The target was NADH-quinone oxidoreductase subunit C from Bacteroidota.

Target sequence: MINNQTLVEEISGQFGEKVRGFEENSGILSFVASPEDLLDIVSFLKEHPVLKFNFLTDITGIHFPDNEGAEFCSLYMLHSWENRIRVRIRVFLSKDNLEVPSLTPIFKGADWMEREAFDFYGIIYTGHPNLKRILNMEDMDYHPMRKEYALEDPTRRDKIDDLFGR

Starting minibinder sequence: GQNEEEENDYQSAMRRVRKYILYAELFRDDKDKDYLREFIGLVEFLIMEIREMLADPEYYELTEEDQEELRKAIPVLKIILADLKRRLAQ

Structure prediction before any mutation:
């Protein structure tokens, strides 16, 4: 019986003023943390014996050009499958210091998610084992999944284009 | 700029479908077994999430078009999943 009120109580009880800005959007609890606290907060959420946030489902970025001193945000979506609950963490960054610790020590899947965010936004995930840009969408003309769709359903050769709006 | 904090469940799922297709294609040679196990888990989780949304489209406020797009994503994710499991077994 884990709900967002329980999450707020557990997270704020553990981290006090290090977490702030709790809000709900579409039923998903969101809060703000500083880069230096991120690893401790994510480790707590993952390893908590009741909360069990075992899945990091997304890392992405946002650019707020008019938000002076906090022009970028690194966003993290964590999911507890057992409790059927999600939480979003926001880490705001200055354009003059786009560094946040990598989550790769906690979640191996962060590797690719952080590389994508680095490529699109320039956010530096410190401690990432191989932080380099990935190819843009135009370099993805090699589409083996597209070939498989054509072979599996020749009457639906534009199926993957419909799926992604191409 | 625009704030994308208000993604609904459908938008979140479909964006992750695109990300996982991209990762599977670009980094197909990665042989780290811990990474492969985690990526398998992420793909399995997304398939289950999509199935949950399709089982209760009213709760998730899915249009018929949303539902069709989600149904199309499952076979794509299953192909990715099979490839990852094959690599893990090697």
């Amino acid at each position: 019986m884990i709900n967002n009120q329980t999450l707020v109580e557990e997270i704020s009880g553990q981290f006090g003023e290090k977490v702030r800005g709790f809000e709900e959007n579409s039923g998903i609890l969101s809060f703000v943390a500083s880069p230096e606290d991120l690893l401790d907060i994510v480790s707590f959420l993952k390893e908590h014996p009741v909360l069990k946030f075992n899945f990091l489902t997304d890392i992405t970025g946002i650019h707020f050009p008019d938000n002076e001193g906090a022009e970028f945000c690194s966003l993290y979506m964590l999911h507890s499958w057992e409790n059927r609950i999600r939480v979003r963490i926001r880490v705001f960054l200055s354009k003059d210091n786009l560094e946040v610790p990598s989550l790769t020590p906690i979640f191996k899947g962060a590797d690719w998610m952080e590389r994508e965010a680095f490529d699109f936004y320039g956010i530096i995930y410190t401690g990432h084992p191989n932080l380099k840009r990935i190819l843009n969408m135009e370099d993805m003309d090699y589409h083996p999944m597209r070939k498989e769709y054509a072979l599996e359903d020749p009457t639906r050769r534009d199926k993957i284009d419909d799926l992604f709006g191409r | 700029g625009q704030n994308e904090e208000e993604e609904n469940d459908y938008q979140s799922a479909m964006r992750r479908v695109r990300k996982y297709i991209l990762y599977a294609e670009l980094f197909r040679d990665d042989k780290d077994k811990d990474y492969l196990r985690e990526f398998i888990g992420l793909v399995e989780f997304l398939i289950m999430e999509i199935r949950e949304m399709l089982a209760d489209p009213e709760y998730y406020e899915l249009t018929e078009e949303d539902q069709e797009e989600l149904r199309k994503a499952i076979p794509v994710l299953k192909i990715i999943l099979a490839d990852l499991k094959r690599r893990l077994a090697q």

All the structures and binding effects described here were predicted by computation, and none was measured.

The first design carried Glu6→Arg, in the binder's opening loop, where the glutamate only grazed target Asn25. Predicted affinity was about the same as for the template, meaning the best design so far, here the starting one. Arginine also just brushed Asn25, so the position was probably too peripheral for its charge to matter.

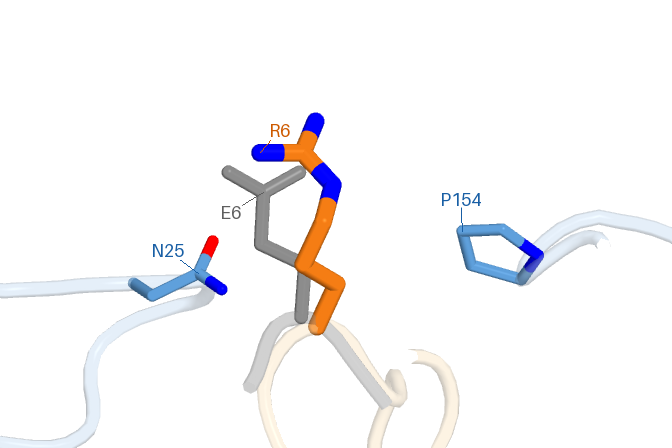
Glu6→Arg near target Asn25 and Pro154, with the old side chain gray, the new one orange and target residues blue. Each close-up shows one of several predicted models, with close polar atoms joined by dashes; the text goes by what most predictions agree on, which may be fewer bonds.

Next came Phe45→Leu, in the binder's second helix, where the ring lay against target Phe55, Thr57, His79 and Trp81. Predicted affinity rose, and this design became the template. Leucine let go of Thr57 but kept the aromatic partners, and as the binder shifted, its Glu49 met target His79. A smaller hydrophobic side chain may have let the helix settle more comfortably against this patch.

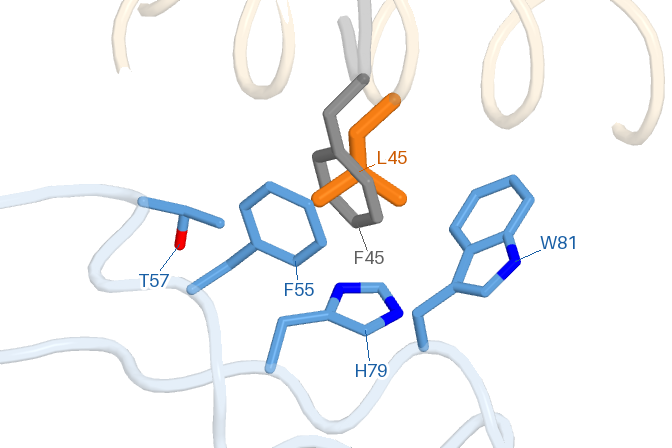
Phe45→Leu among target Phe55, Thr57, His79 and Trp81.

A turn further along, Met48→Glu replaced a methionine that rested on target Trp81. The mutation was computed to be neutral and was not kept. In a shifted pose, the glutamate made a hydrogen bond to Trp81 and a salt bridge to target Arg84, while binder Glu49 paired with target Arg86. These polar contacts may only have repaid the cost of drawing charged groups out of water.

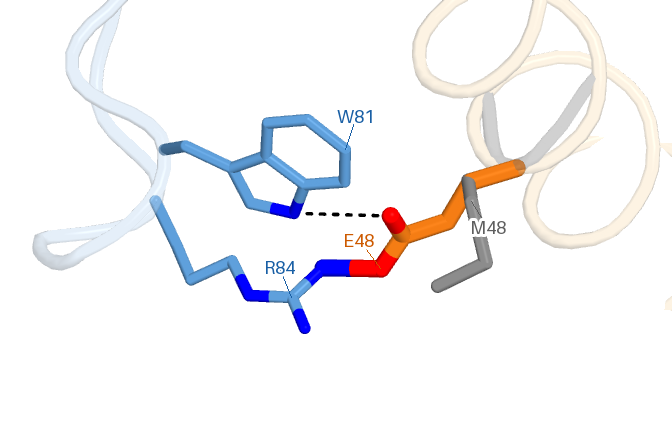
Met48→Glu beside target Trp81 and Arg84, with the old binder overlaid on the new pose.

Back in the opening loop, Glu4→Asp shortened a side chain that had no lasting contact with the target. The design ranked level with the template, which stayed. Aspartate found no partner either, which probably explained the indifference, although elsewhere binder Leu22 picked up target Leu135.

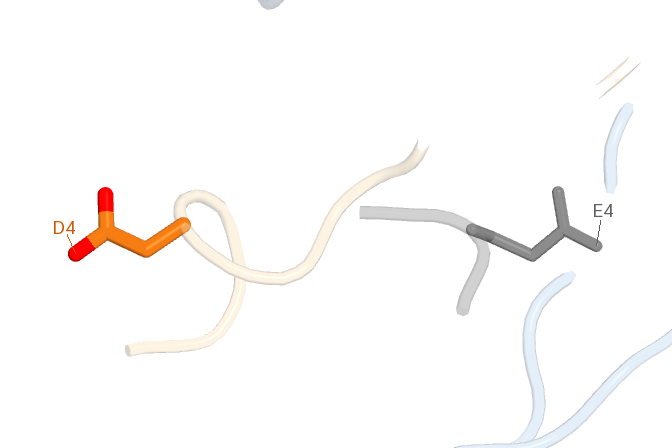
Glu4→Asp, with the old binder overlaid on the new pose and no target residue near enough to draw.

Leu22→Tyr enlarged a residue of the first helix that made only glancing contact with target Glu116. There was no predicted gain or loss, and leucine was retained. The binder moved and the tyrosine reached target Met137 and Met140. Aromatic rings often sit well against methionine, but here the added contact brought no evident benefit.

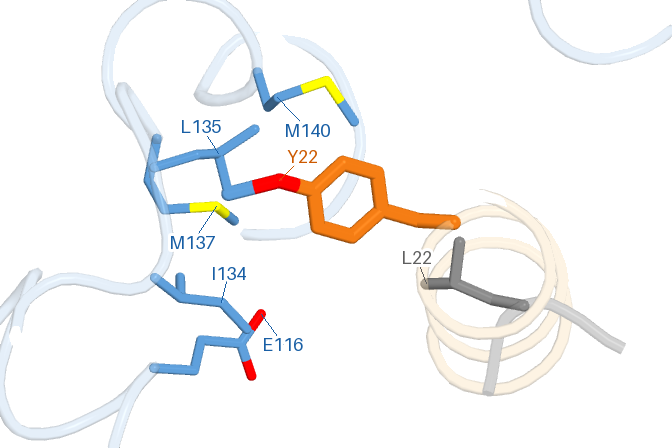
Leu22→Tyr with target Glu116, Ile134, Leu135, Met137 and Met140.

On the same helix, Leu26→Ala trimmed a side chain that leaned on target Ile134. Predicted affinity held steady, and the template was unchanged. The pose shifted, leaving alanine without a consistent partner. That the contact could be given up so cheaply suggested that it contributed little.

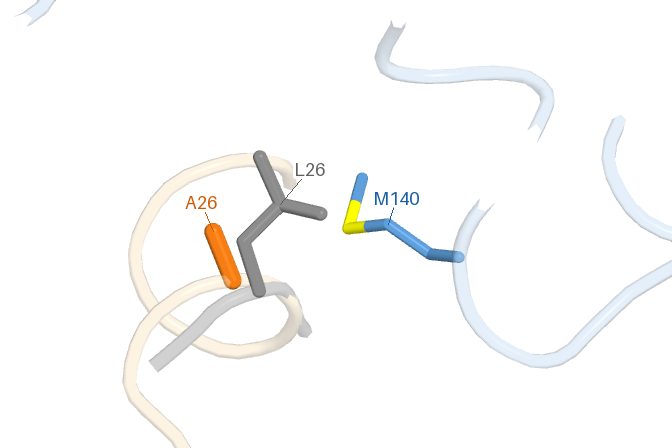
Leu26→Ala near target Met140, with the old binder superimposed on the new pose.

Glu5→Asn removed a charge from the opening loop. The glutamate had lain along target Arg90 and formed a salt bridge with it, but was also close to the like charge of target Glu23. This design ranked neither better nor worse and was set aside. Asparagine merely skimmed target Asn25 and Arg90, so losing an attraction and a repulsion together may have balanced out.

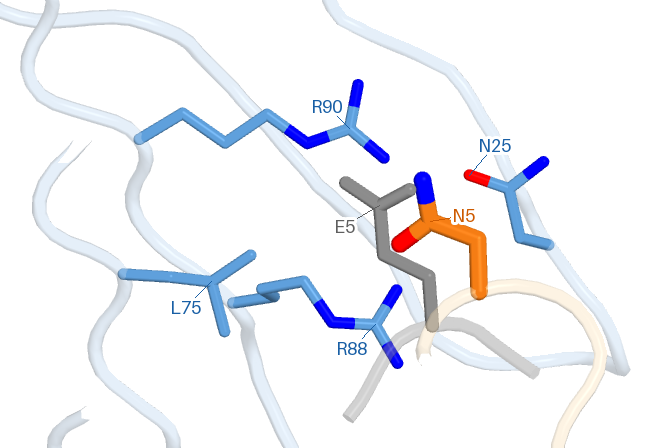
Glu5→Asn with target Asn25, Leu75, Arg88 and Arg90.

Ser12→Met changed a small residue in the first helix that had no regular contact with the target. The result was a large predicted gain, and the template now carried both Met12 and Leu45. Methionine lay against Ile28, on a target strand, and the binder repositioned. The likely reason was reach, since a long, flexible side chain could cover surface that serine had left open.

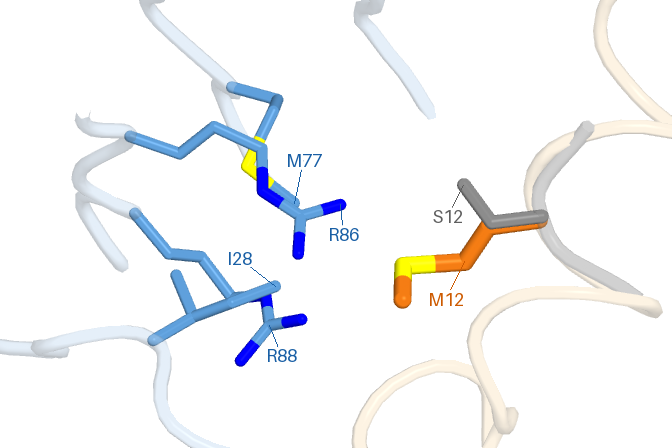
Ser12→Met facing target Ile28, Met77, Arg86 and Arg88.

In the second helix, Leu42→Phe put a ring where leucine nestled against target Phe55 and Thr57. Predicted affinity fell sharply, so leucine stayed. Phenylalanine kept Phe55 and traded Thr57 for target Leu56, Gly109 and Trp112. The pose shifted, binder Tyr20 lost its hydrogen bond to the Thr57 backbone, and the salt bridge to target Lys108 passed from binder Asp32 to Asp34. The ring was probably too bulky to fit without disturbing its surroundings, and a new hydrogen bond from binder Tyr35 to target Asp111 did not compensate.

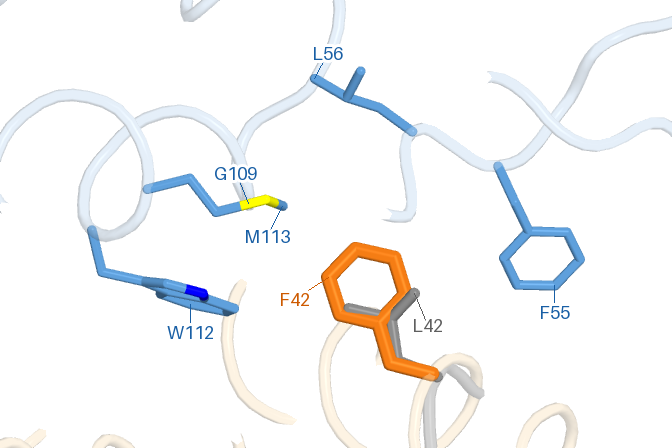
Leu42→Phe among target Phe55, Leu56, Gly109, Trp112 and Met113, with the old binder overlaid on the new pose.

Leu42→Lys replaced that same leucine, against target Phe55 and Thr57, with a flexible, charged residue. It was computed to be strongly unfavorable and was dropped. The binder could not be placed reliably, so there were no new contacts to interpret. A plausible cause was the cost of burying a charge in a largely nonpolar site.

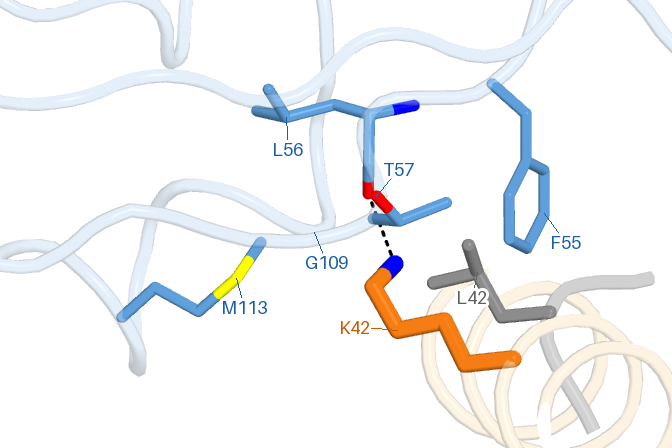
Leu42→Lys with target Phe55, Leu56, Thr57, Gly109 and Met113.

Leu22→Arg returned to the first helix, where the template's leucine now touched target Leu135 and Leu163. The ranking hardly moved, and the template stood. Arginine formed a salt bridge with target Glu116 and stretched along Met137 and Met140, while binder Lys19 lost its close packing with Glu116. With leucine, tyrosine and arginine all tolerated, this position seemed to have no strong preference.

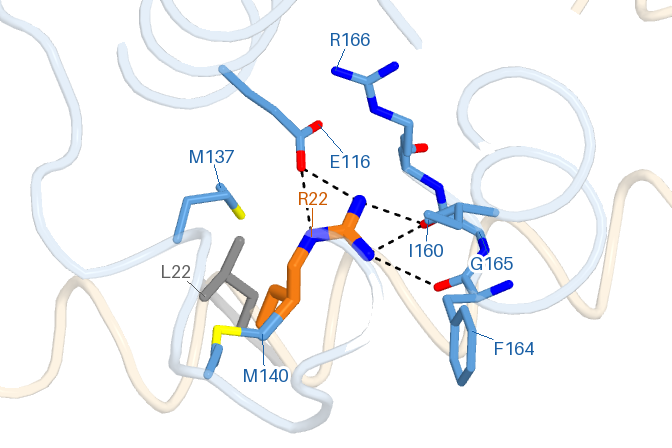
Leu22→Arg with nearby target residues, including Glu116, Met137 and Met140.

Met12→Arg exchanged the methionine lying on target Ile28 for another long side chain. Predicted affinity was essentially unchanged, and methionine was carried forward. Arginine sat near the like charges of target Arg86 and Arg88, and in the shifted pose binder Lys19 and Tyr20 lost their hydrogen bonds to the target backbone. Those contacts did not explain the tolerance, but the result suggested that length mattered more here than strict hydrophobicity.

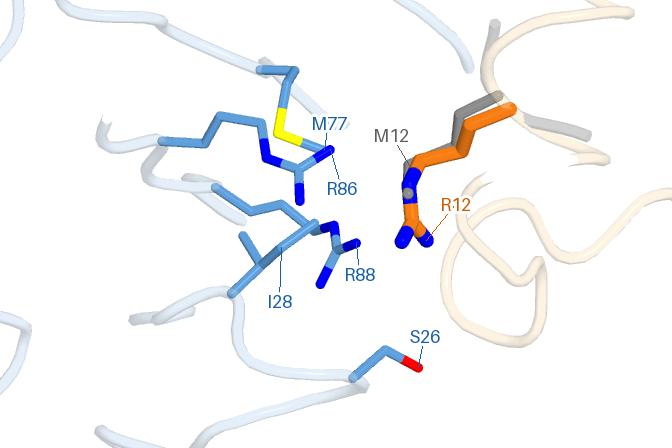
Met12→Arg facing target Ser26, Ile28, Met77, Arg86 and Arg88.

Near the start of the binder, Asn3→Asp added a negative charge where asparagine lightly touched target Phe64. The design ranked alongside the template and did not replace it. Aspartate made no persistent contact, and as the pose changed, binder Leu26 came away from target Ile134. Neither contact appeared to be important.

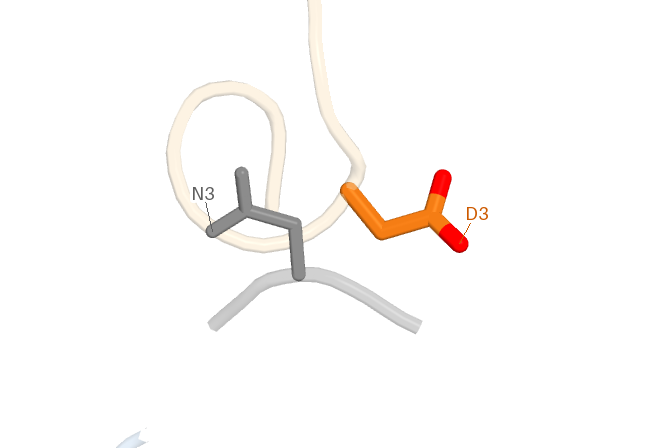
Asn3→Asp, with the old binder superimposed on the new pose and no target residue in drawing range.

Next door, Glu4→Asn altered a glutamate that, in this template, rested against target Ile62. No appreciable change in affinity was predicted, so glutamate remained. Asparagine did not maintain the contact. Like the earlier aspartate, it pointed to a loop position on which the interface depended very little.

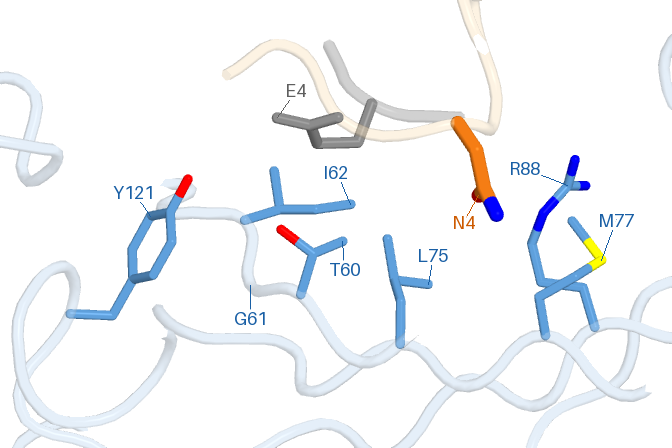
Glu4→Asn with nearby target residues, including Ile62, Leu75, Met77 and Arg88.

Glu38→Arg reversed a charge in the second helix. The glutamate had fitted against target Phe107 and Lys108 and hydrogen-bonded to the backbone of Lys108 and Gly109. The mutation was predicted to destabilize the complex severely and was rejected. No trustworthy binding arrangement emerged. A carboxylate can accept hydrogen bonds from backbone amides exposed at the start of a helix, whereas the arginine side chain is a donor, so the mutation probably removed an anchor.

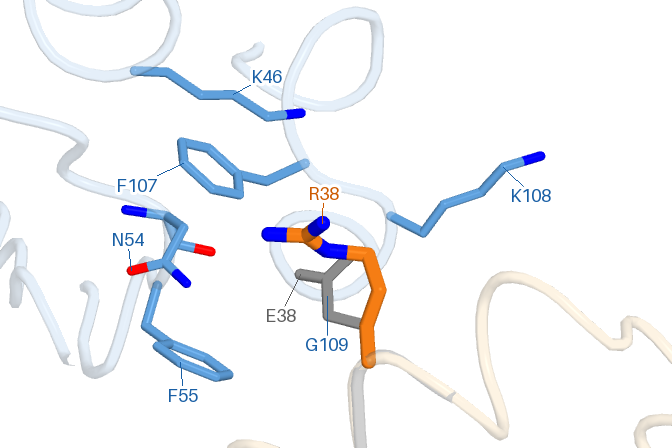
Glu38→Arg overlaid on the template's pose, near target Phe55, Phe107, Lys108 and Gly109.

Leu26→Ile changed only the branching of the side chain that met target Ile134. Its computed effect was negligible, and the template kept leucine. Isoleucine preserved the contact through a shift in pose. Since alanine had also been tolerated, the exact shape here seemed to count for little.

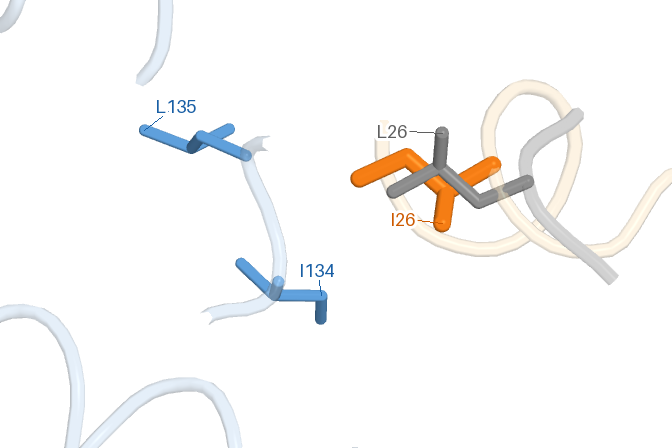
Leu26→Ile beside target Ile134 and Leu135.

Phe27→Ser swapped a ring in the first helix, lying against target Trp112, for a small polar group. This design ranked better and became the template. Serine still touched Trp112, and the binder shifted so that its Glu38 pressed against target Gly109, while its Lys19 packed less closely with target Glu116. Removing bulk may have eased the fit around Trp112, though the contacts alone did not establish the cause.

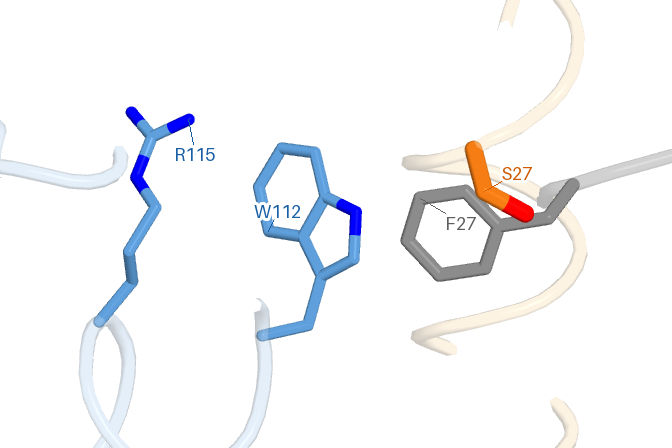
Phe27→Ser beside target Trp112 and Arg115.

Glu5→Asp shortened the loop glutamate, which by now lay across target Ile62 and Leu75 and formed a salt bridge with Arg90. Predicted affinity stayed about where it was, and the mutation was not adopted. In an adjusted pose, aspartate kept the salt bridge but lost the nonpolar contacts, which had presumably added little.

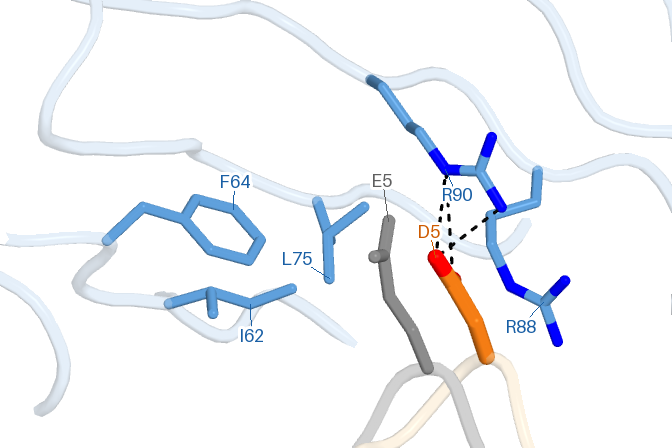
Glu5→Asp with target Ile62, Phe64, Leu75, Arg88 and Arg90.

The best design overall was Ser12→Met + Phe27→Ser + Phe45→Leu. It ranked far better than the starting minibinder, and its interface was predicted with confidence.

Final sequence: GQNEEEENDYQMAMRRVRKYILYAELSRDDKDKDYLREFIGLVELLIMEIREMLADPEYYELTEEDQEELRKAIPVLKIILADLKRRLAQ

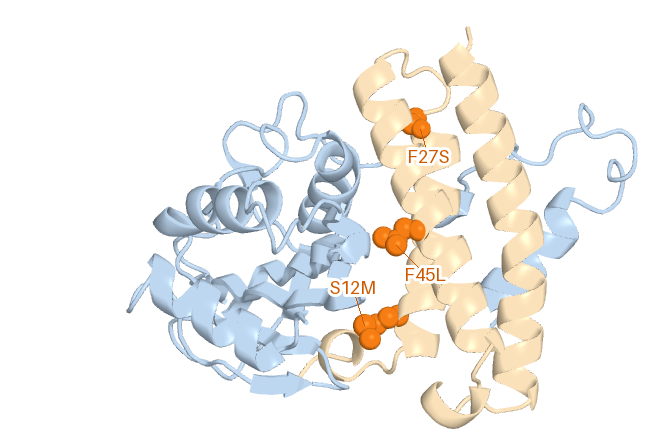
The whole final complex, with the target pale blue, the binder pale orange, and binder Met12, Ser27 and Leu45 as orange spheres.

So what did this target want from a binder? The predictions were most demanding along the second helix. They favored glutamate at binder position 38, hydrogen-bonded to the backbone of target Lys108 and Gly109, and leucine at 42, against target Phe55 and Thr57. At 45 they preferred leucine to phenylalanine beside target Phe55, His79 and Trp81. On the first helix they favored a long side chain at 12, near target Ile28, with methionine and arginine ranking alike, and a small serine over phenylalanine at 27, next to target Trp112.

A polar network accompanied these positions in the final model. Binder Arg15 and Lys19 paired with target Asp58, and Lys19 also with Glu116, while binder Asp9 and Glu52 paired with target Arg86 and Arg84, respectively. Binder Tyr20 hydrogen-bonded to the backbone of target Thr57, and binder Tyr23 and Tyr35 lay against target Trp112. None of these binder residues was mutated, so their individual worth remained untested.

The substitutions tried at binder positions 3 to 6, 22, 26 and 48 made little predicted difference, even when they added salt bridges. What the predictions argued strongly against was an aromatic ring or a positive charge at 42, and a charge reversal at 38. They favored preserving those two residues, reaching the target from position 12, and keeping bulky rings away from 27 and 45.